Engineer: The target is UPF0102 protein GX955_03260 from Treponema sp., or possibly one domain of it: MQKLKSTPLSTSEKGKKGEERAVRYLVEKNYEILEQNWRTRKGEIDIIAKQDECIIFVEVKTIPKGNIDTLSRLLDKQKQEKILKTAKYYLENNRQYSNYYIRFDVLVMGLASLEEVYHIENAFLE

The starting design is a 69-residue minibinder: MSEAELRKMKRELRRIASYIILFLAILQDYVQDRIDKSSDEEKVEELREIYDKLESLKEAFYEIKEMVR

This is the structural model for those sequences.
């Protein structure tokens, strides 16, 4: 059995690997990826995807090992409000989706490994 | 109960279960980090038992998500 030596990933490397894994996860679940890292003056959305007649705005979280403060960051209402405003701007500029359902999801990874994905559909509370 | 009300209830139950699973996973990660930093074999064994219990709870909530899909 080969023993893998691993160097801890930097924050930037974990974020990139986490977003790459998130895209793979969504594609494996038959989502169509519309945008990645969609940036505007109003904010940024990590992934915008489509499945059936639903547009899904996805926040990707890669959690540092042993960091229990993650719970407070998942419930950040200020971040949720910024994402909601940015999503509205996207929809105003993509009127072909005006009759679609809208959903906000969170993908969390990095707890045990970058390959393990925790998907929370309809993650925004209220 | 209407069909729409049932779909809404199932959606809420799946969302709640997903958050519970995530919180259990965060706690497992915390426990694993303490295991990794400890040289006390007796404390490590206690922590592994806690880790395994958390795994069983996660499995139970995954089953609940399937039941309400």
């Amino acid at each position: 059995m080969q023993k893998l030596k691993s160097t801890p990933l930097s924050t930037s490397e974990k974020g990139k690997k986490g977003e790459e894994r998130a895209v793979r996860y969504l594609v494996e679940k038959n989502y169509e990826i519309l945008e990645q890292n969609w940036r505007t003056r109003k904010g940024e959305i990590d992934i915008i995807a489509k499945q059936d007649e639903c547009i899904i705005f996805v926040e990707v979280k890669t959690i540092p090992k042993g960091n229990i403060d993650t719970l407070s960051r998942l419930l950040d209402k200020q971040k949720q409000e910024k994402i909601l405003k940015t999503a509205k701007y996207y929809l105003e500029n993509n009127r072909q989706y005006s009759n679609y359902y809208i959903r906000f999801d969170v993908l969390v990874m990095g707890l045990a490994s970058l390959e393990e994905v925790y998907h929370i559909e309809n993650a925004f509370l209220e | 109960m209407s069909e729409a009300e049932l779909r809404k209830m199932k959606r809420e139950l799946r969302r709640i279960a997903s958050y519970i699973i995530l919180f259990l996973a965060i706690l497992q990660d915390y426990v694993q980090d303490r295991i990794d930093k400890s040289s006390d074999e007796e404390k490590v064994e206690e922590l592994r038992e806690i880790y395994d219990k958390l795994e069983s709870l996660k499995e139970a909530f995954y089953e609940i998500k399937e039941m309400v899909r």

How does it sit?

Analyst: Its first helix lies across a largely hydrophobic surface. Binder Y19, L22, F23 and I26 cover a patch that includes target L71, L74, V108, L111 and I120. At one end binder R15 meets target N122, and at the other binder D29, D33 and D36 meet target K65 and G66. From the second helix, K58 hydrogen-bonds to target Y118. All structures and outcomes here are computed predictions, and real binding may differ.

Engineer: Take the binder mutations L22->M/K58->I. L22 rests on target L74, V108, Y118 and I120, and K58 bonds to Y118. Where does this mutant stand against the baseline, our best design so far?

Analyst: Behind it in predicted binding. No reliable bound arrangement emerges. Isoleucine cannot make lysine's hydrogen bond, and methionine may fit the patch poorly, but either could be responsible.

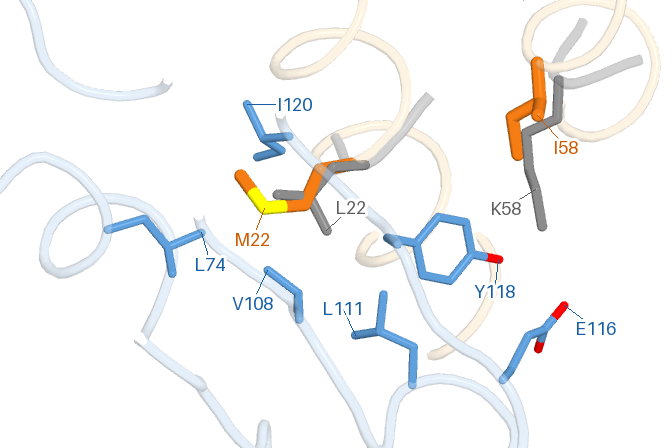
L22->M/K58->I near target L74, V108, Y118 and I120, with old side chains gray, new ones orange and target residues blue. Here and below, any dashes link polar atoms that lie close in one sampled model; the discussion ignores those that don't recur across predictions.

Engineer: Neither E12 in the first helix nor E55 in the second keeps contact with the target. Would E12->D/E55->L mature affinity?

Analyst: No, predicted affinity stays flat. Both replacements also stay clear of the target, which probably explains it, although binder D29 picks up a salt bridge with target K65.

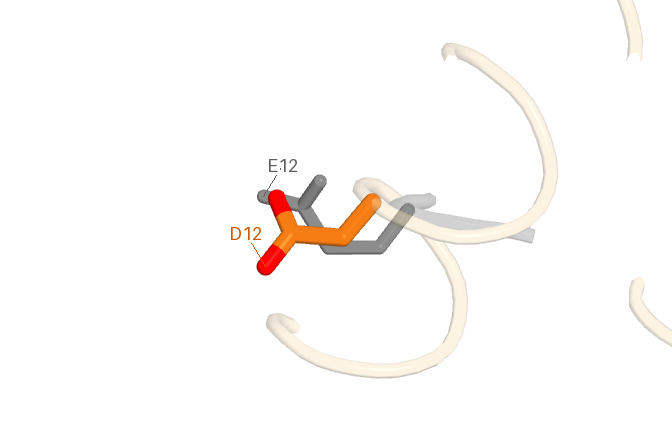
E12->D, with no target residue close enough to draw.

Engineer: Does L22->V/K53->G affect binding? L22 sits mid-patch, while K53 in the second helix has no lasting target contact.

Analyst: It seems to: predicted binding improves, and this becomes the baseline. V22 keeps target V108, Y118 and I120 but lets go of L74, and G53 makes no contact. A shorter side chain may let the helix settle better, though the two mutations aren't separated.

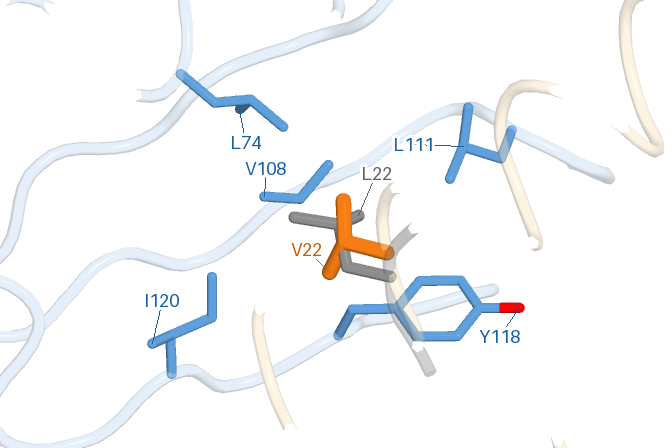
L22->V among target L74, V108, Y118 and I120.

Engineer: Binder Y19 now touches target L75, I120 and A123, F23 touches L71, L74 and L75, and A25 touches Y118. Does Y19->W/F23->I/A25->I improve affinity?

Analyst: No, predicted affinity drops. W19 reaches more of the target, but I23 keeps only L71, I25 shifts to L111, and binder K58 loses its bond to Y118. Lost aromatic coverage at 23 or crowding at 25 may be the cost.

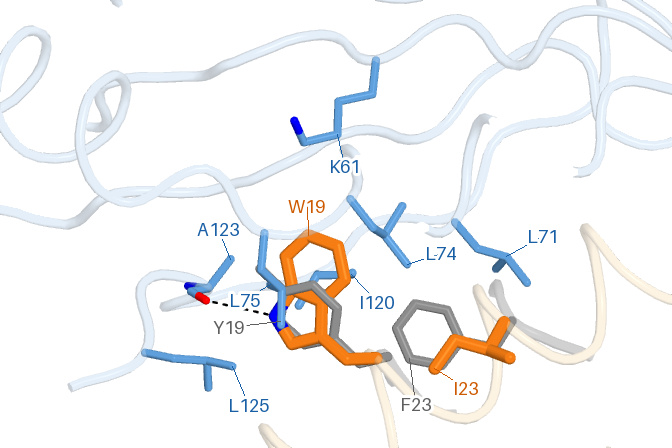
Y19->W/F23->I near target L71, L74, L75, I120 and A123.

Engineer: How does Y19->W/F23->W/D29->L compare? Besides those two aromatics, it replaces D29, which lies against target K65 and L111 and hydrogen-bonds to the G66 backbone.

Analyst: It falls short of the baseline in predicted affinity. W19 adds target L74, but W23 holds only L71 and L29 only L111. Binder D36 also loses its salt bridge with target K65. Leucine may suit this polar edge poorly, and tryptophan may not fit where F23 does.

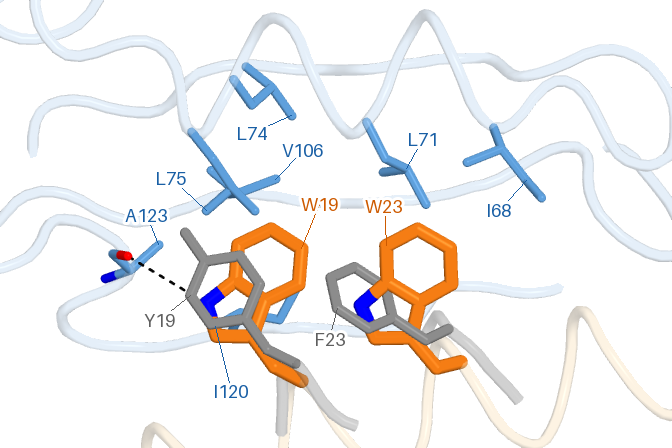
Y19->W/F23->W near target L71, L74, L75, I120 and A123.

Engineer: Binder D33, late in the first helix, touches target G66. Where does D33->Q stand?

Analyst: Level with the baseline, as modelled. Q33 leans on target K65 instead, and binder D36's salt bridge disappears, suggesting that this bridge contributes little.

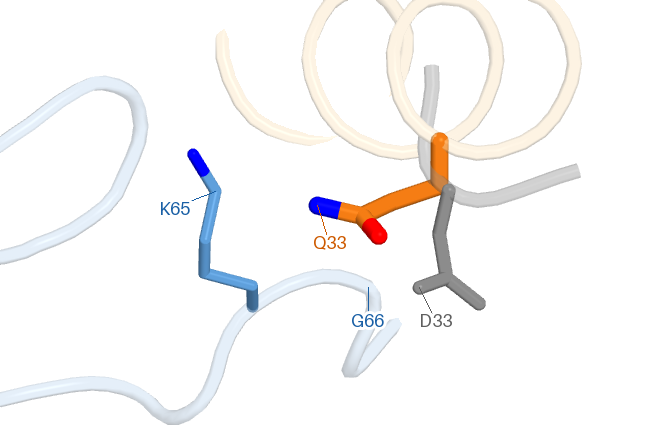
D33->Q beside target K65 and G66.

Engineer: Would A25->G/D29->I mature affinity? A25 rests on target Y118, and D29 bonds to the target's G66 backbone.

Analyst: No, it erodes predicted affinity. G25 only grazes target L111, while I29 touches K65 and L111 without the hydrogen bond. Glycine also tends to loosen a helix, so both mutations could contribute.

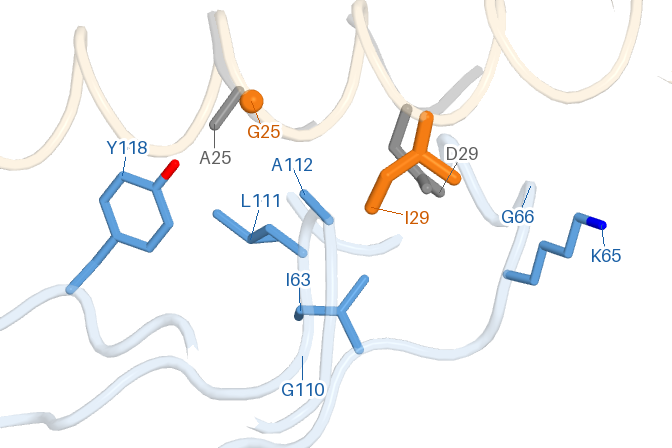
A25->G/D29->I near target K65, G66, L111 and Y118.

Engineer: Does R15->K/V22->I/D29->H affect binding? R15 lies along target N122, A123 and L125, V22 on V108, Y118 and I120, and D29 by K65, G66 and L111.

Analyst: It seems to: predicted binding weakens. K15 bonds to the target's N122 backbone but loses L125, I22 regains L74, and H29 bonds to the G66 and L111 backbones. These contacts look reasonable and don't explain the decline.

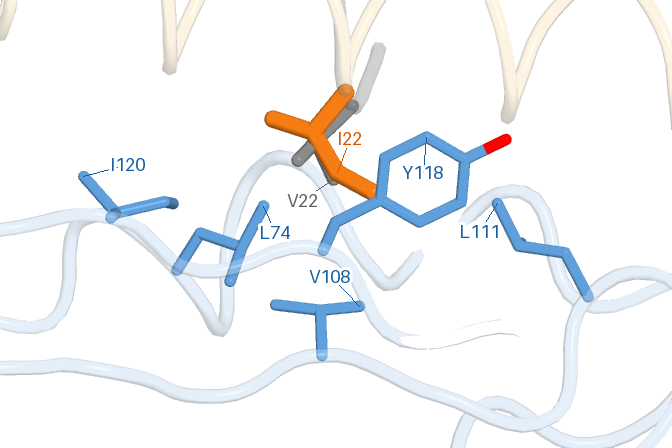
V22->I among target L74, V108, Y118 and I120.

Engineer: Does R15->K/A25->L/D36->Y improve affinity? That alters the residues meeting target N122, Y118 and K65, respectively.

Analyst: No, predicted affinity drops sharply, and the binder has no dependable placement. Leucine may crowd the space alanine occupies, but the mutations can't be judged individually.

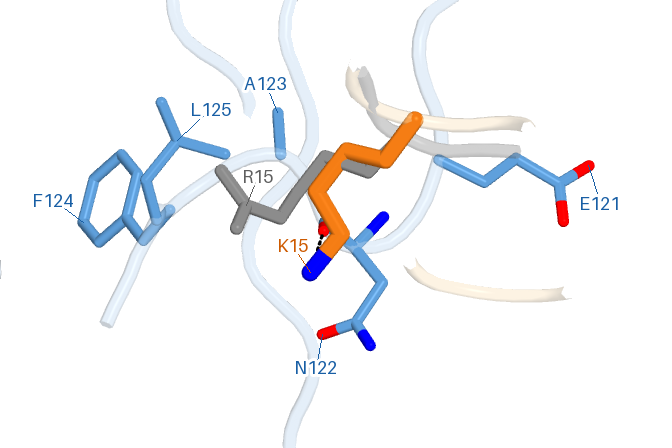
R15->K near target N122, A123 and L125.

Engineer: How does Y19->D/I26->L/D29->T compare? Y19 covers target L75, I120 and A123, I26 covers T70, L71 and L111, and D29 bonds to G66.

Analyst: It falls far short in predicted affinity, with no trustworthy bound structure. Putting a charged aspartate on hydrophobic surface in place of a ring is a plausible cause, though not an isolated one.

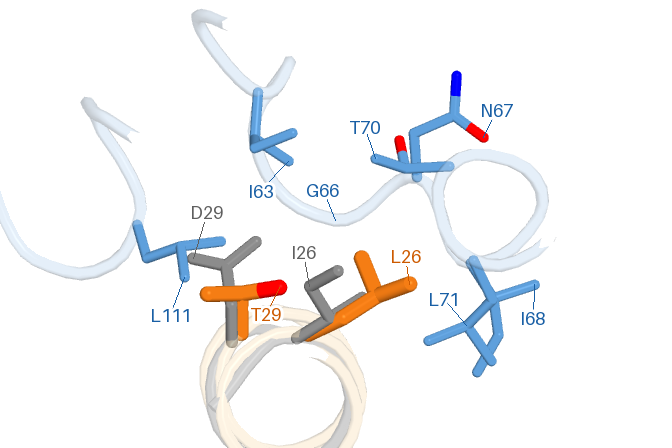
I26->L/D29->T laid onto the baseline's pose, near target G66, T70, L71 and L111.

Engineer: Back at the residue touching target G66, where does D33->Y stand?

Analyst: Level in predicted binding. Y33 touches both target K65 and G66. With aspartate, glutamine and tyrosine performing alike, this position appears permissive.

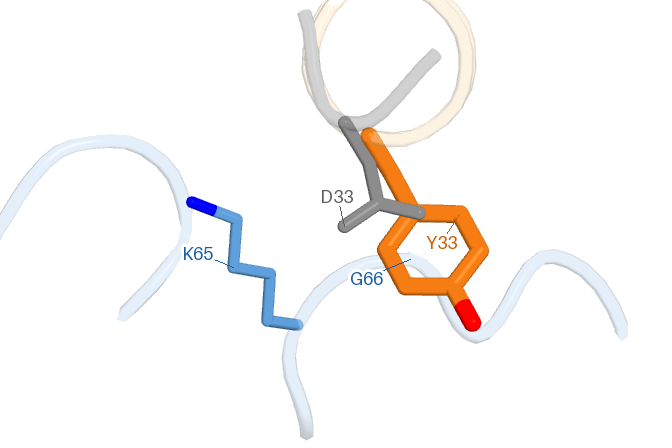
D33->Y beside target K65 and G66.

Engineer: Would R15->Y/V22->Y/K58->R mature affinity? R15 meets target N122, A123 and L125, V22 sits mid-patch, and K58 bonds to Y118.

Analyst: No, it severely erodes predicted affinity, and the docking becomes uncertain. Tyrosine may be too large for valine's place, although the other mutations could share the blame.

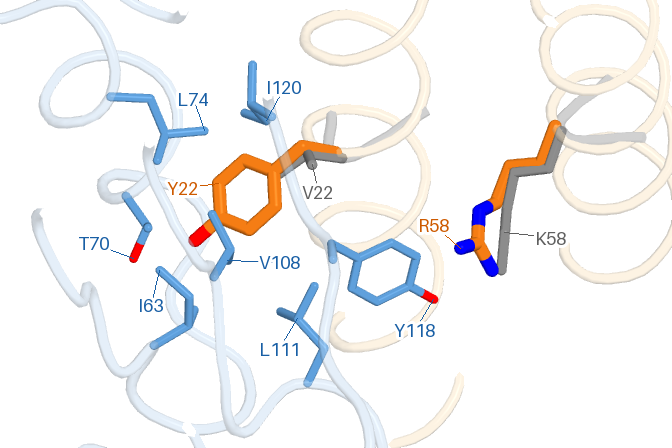
V22->Y/K58->R laid onto the baseline's pose, near target L74, V108, Y118 and I120.

Engineer: Binder A25 touches target Y118, and Y30 touches target I68. Does A25->L/Y30->S affect binding?

Analyst: It seems to: predicted binding weakens. L25 moves to target L111, S30 loses I68, and binder K58 no longer bonds to Y118. Isoleucine at 25 comes with the same shift and lost bond, hinting that bulk there disturbs the fit. Removing the ring at 30 may hurt too.

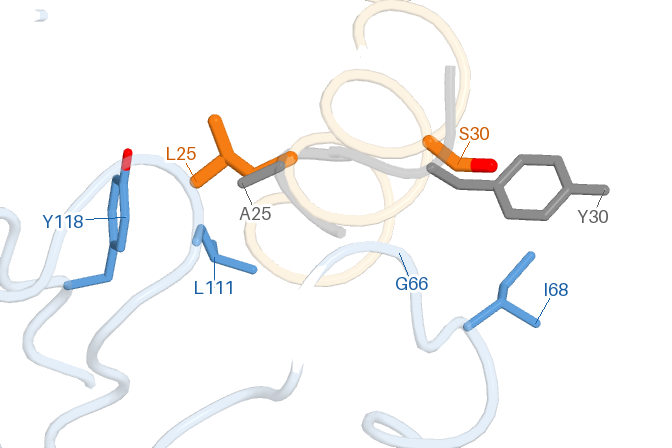
A25->L/Y30->S near target I68, L111 and Y118.

Engineer: Binder Y62, in the second helix, only brushes target Y118. Does Y62->K improve affinity?

Analyst: Yes, predicted affinity improves greatly, making this the baseline. K62 itself just skims target L114 and E115, but the interface rearranges. Binder I21 and A25 gain L114, and A25 trades Y118 for S113, while binder V22 loses I120 and I26 loses T70. Removing the ring may let this target loop close against the binder, perhaps helped by lysine's attraction to E115.

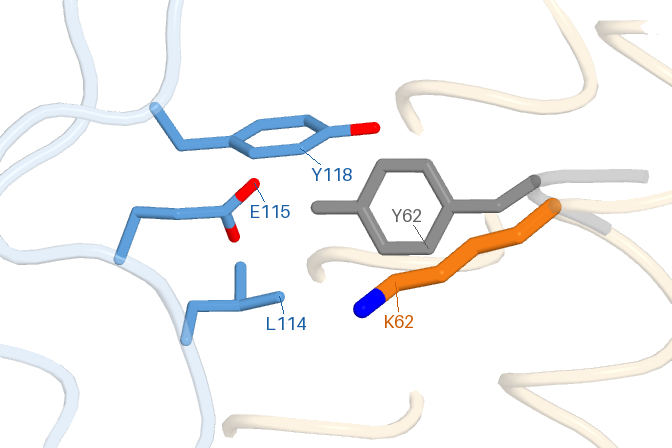
Y62->K near target L114, E115 and Y118.

Engineer: Binder I26 now rests on target I63, L71 and L111. How does I26->R compare?

Analyst: It falls far short in predicted affinity. R26 hydrogen-bonds to the target's G66 and N67 backbones, but binder I21 loses L114, F23 loses L74 and R15 loses L125. A long, charged side chain in this hydrophobic spot probably unsettles the helix more than the new bonds repay.

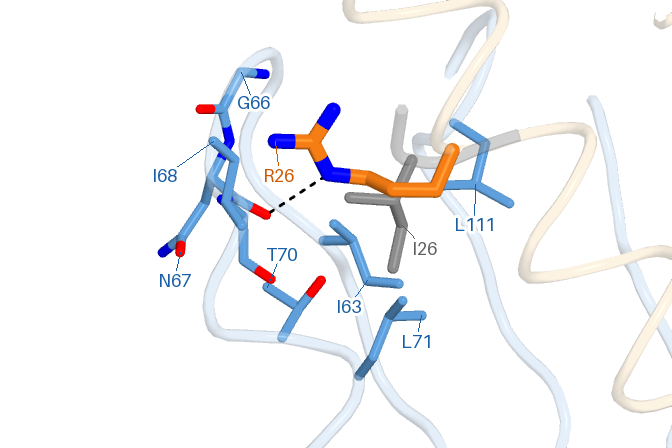
I26->R near target I63, G66, N67, L71 and L111.

Engineer: In the second helix, Y51 hydrogen-bonds to target S113. Where does Y51->T stand?

Analyst: Level with the baseline, by prediction. T51 no longer reaches the target, while binder R15 gains a bond to the F124 backbone. The tyrosine's bond appears dispensable.

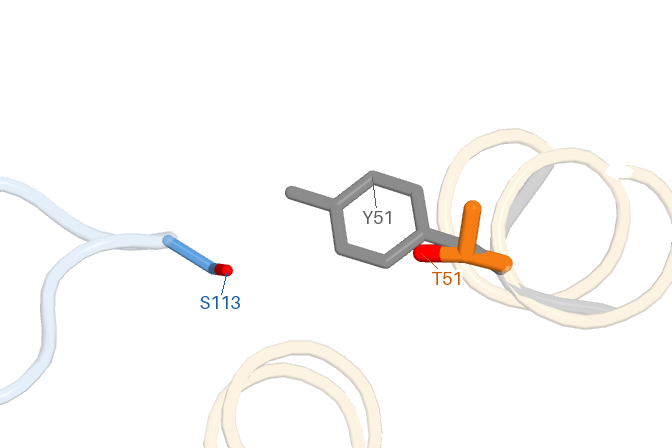
Y51->T beside target S113.

Engineer: Would R11->A/R15->V mature affinity? R11 grazes target N122, while R15 bonds to that residue's backbone and touches A123 and L125.

Analyst: No, predicted affinity stays flat. A11 makes no contact, and V15 keeps target A123 and L125 without the bond. Nonpolar contact may be enough at 15.

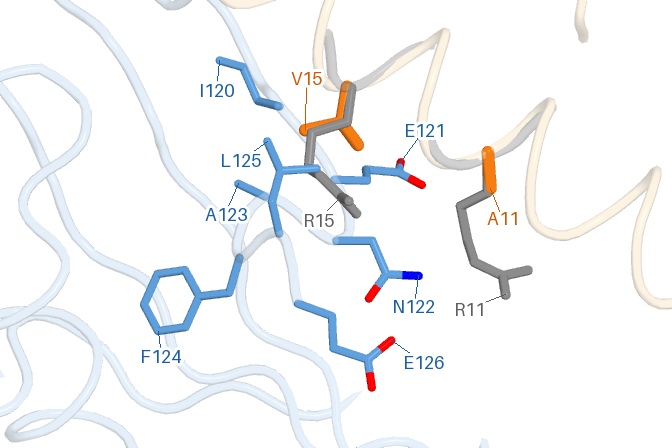
R11->A/R15->V near target N122, A123 and L125.

Engineer: Does I16->V/Y19->W/I26->V affect binding? I16 has no stable contact, Y19 covers target L75, I120 and A123, and I26 meets I63, L71 and L111.

Analyst: It seems to: predicted binding improves, giving a new baseline. W19 adds target K61 and V106 and keeps the hydrogen bond to the A123 backbone. V26 retains L71 and L111, and V16 grazes L125. Binder A25 and Q28 now bond to target S113 in place of Y51. The larger ring and shorter residue 26 may seat the helix better together. The earlier W19 mutants may have suffered from their other mutations, both including the loss of F23.

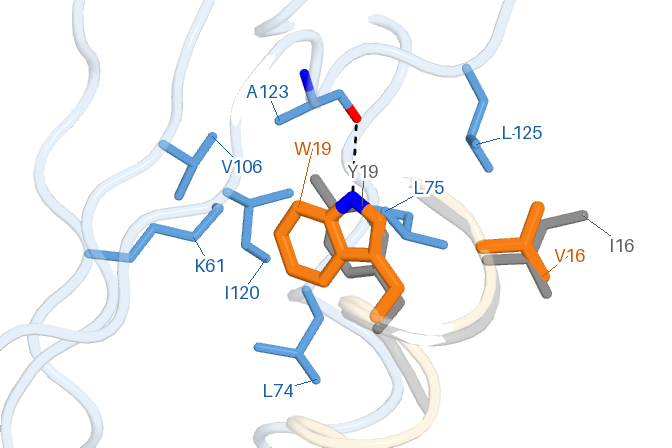
I16->V/Y19->W near target K61, L75, V106, A123 and L125.

Engineer: Does D40->S/Y51->F/E59->N improve affinity? Loop residue D40 and second-helix E59 stay off the target, and Y51 now only grazes target S113.

Analyst: No, predicted affinity is steady, so the baseline stays. S40 and N59 make no contact, and F51 still grazes target S113. Binder A25 and Q28 lose their bonds to S113, suggesting that neither is essential.

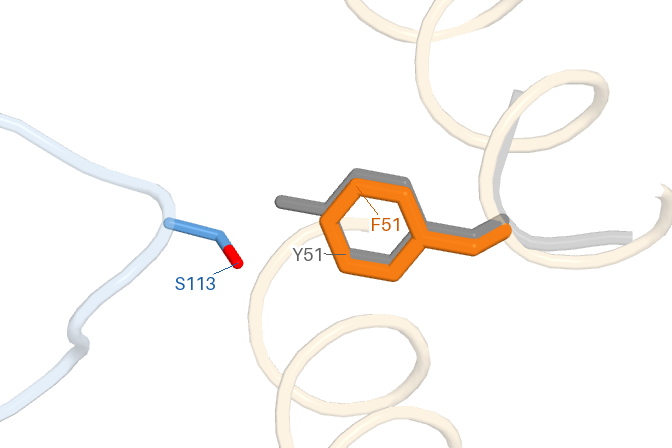
Y51->F beside target S113.

Engineer: Which design is best overall?

Analyst: The one carrying I16->V/Y19->W/L22->V/I26->V/K53->G/Y62->K. Its predicted binding is far better than the starting design's, with a confidently modelled interface.

Its sequence is: MSEAELRKMKRELRRVASWIIVFLAVLQDYVQDRIDKSSDEEKVEELREIYDGLESLKEAFKEIKEMVR

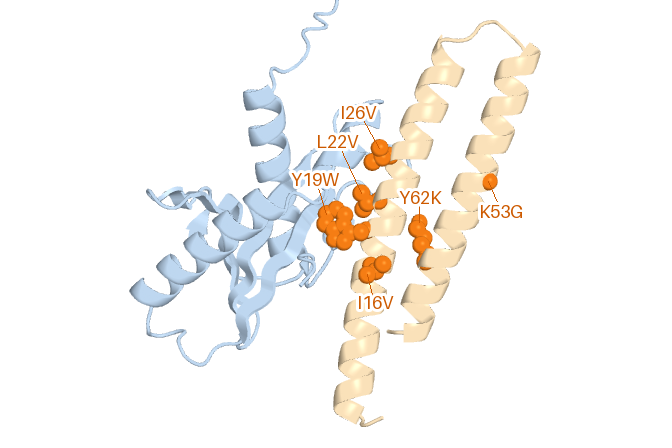
The final complex, with the target pale blue, the binder pale orange and side chains that differ from the start as orange spheres.

Engineer: What does this target want from a binder?

Analyst: The predictions favor a hydrophobic helix face with carefully matched sizes. Binder 19 suits a large aromatic over target L75, V106 and I120, and 23 suits phenylalanine against L71, L74 and L75. Compact valines fit at 22, by target V108 and Y118, and at 26, by L71 and L111. Alanine at 25 and lysine at 62 go with close packing against the target's loop around L114.

The best design also keeps binder Y30 on target I68, D29 hydrogen-bonded to target A112 and S113, and K58 bonded to the S113 backbone. Every mutant altering those three has weaker predicted binding, though always with other mutations present. Binder 33 and 51 look tolerant, and 15 accepts valine.

The clearest things to avoid are arginine at 26 and tyrosine at 62, each isolated by a single mutation. Combined mutants also argue against charge at 19, bulk at 22 or 25, and replacing F23. Extra hydrogen bonds don't appear to make up for disturbed hydrophobic packing.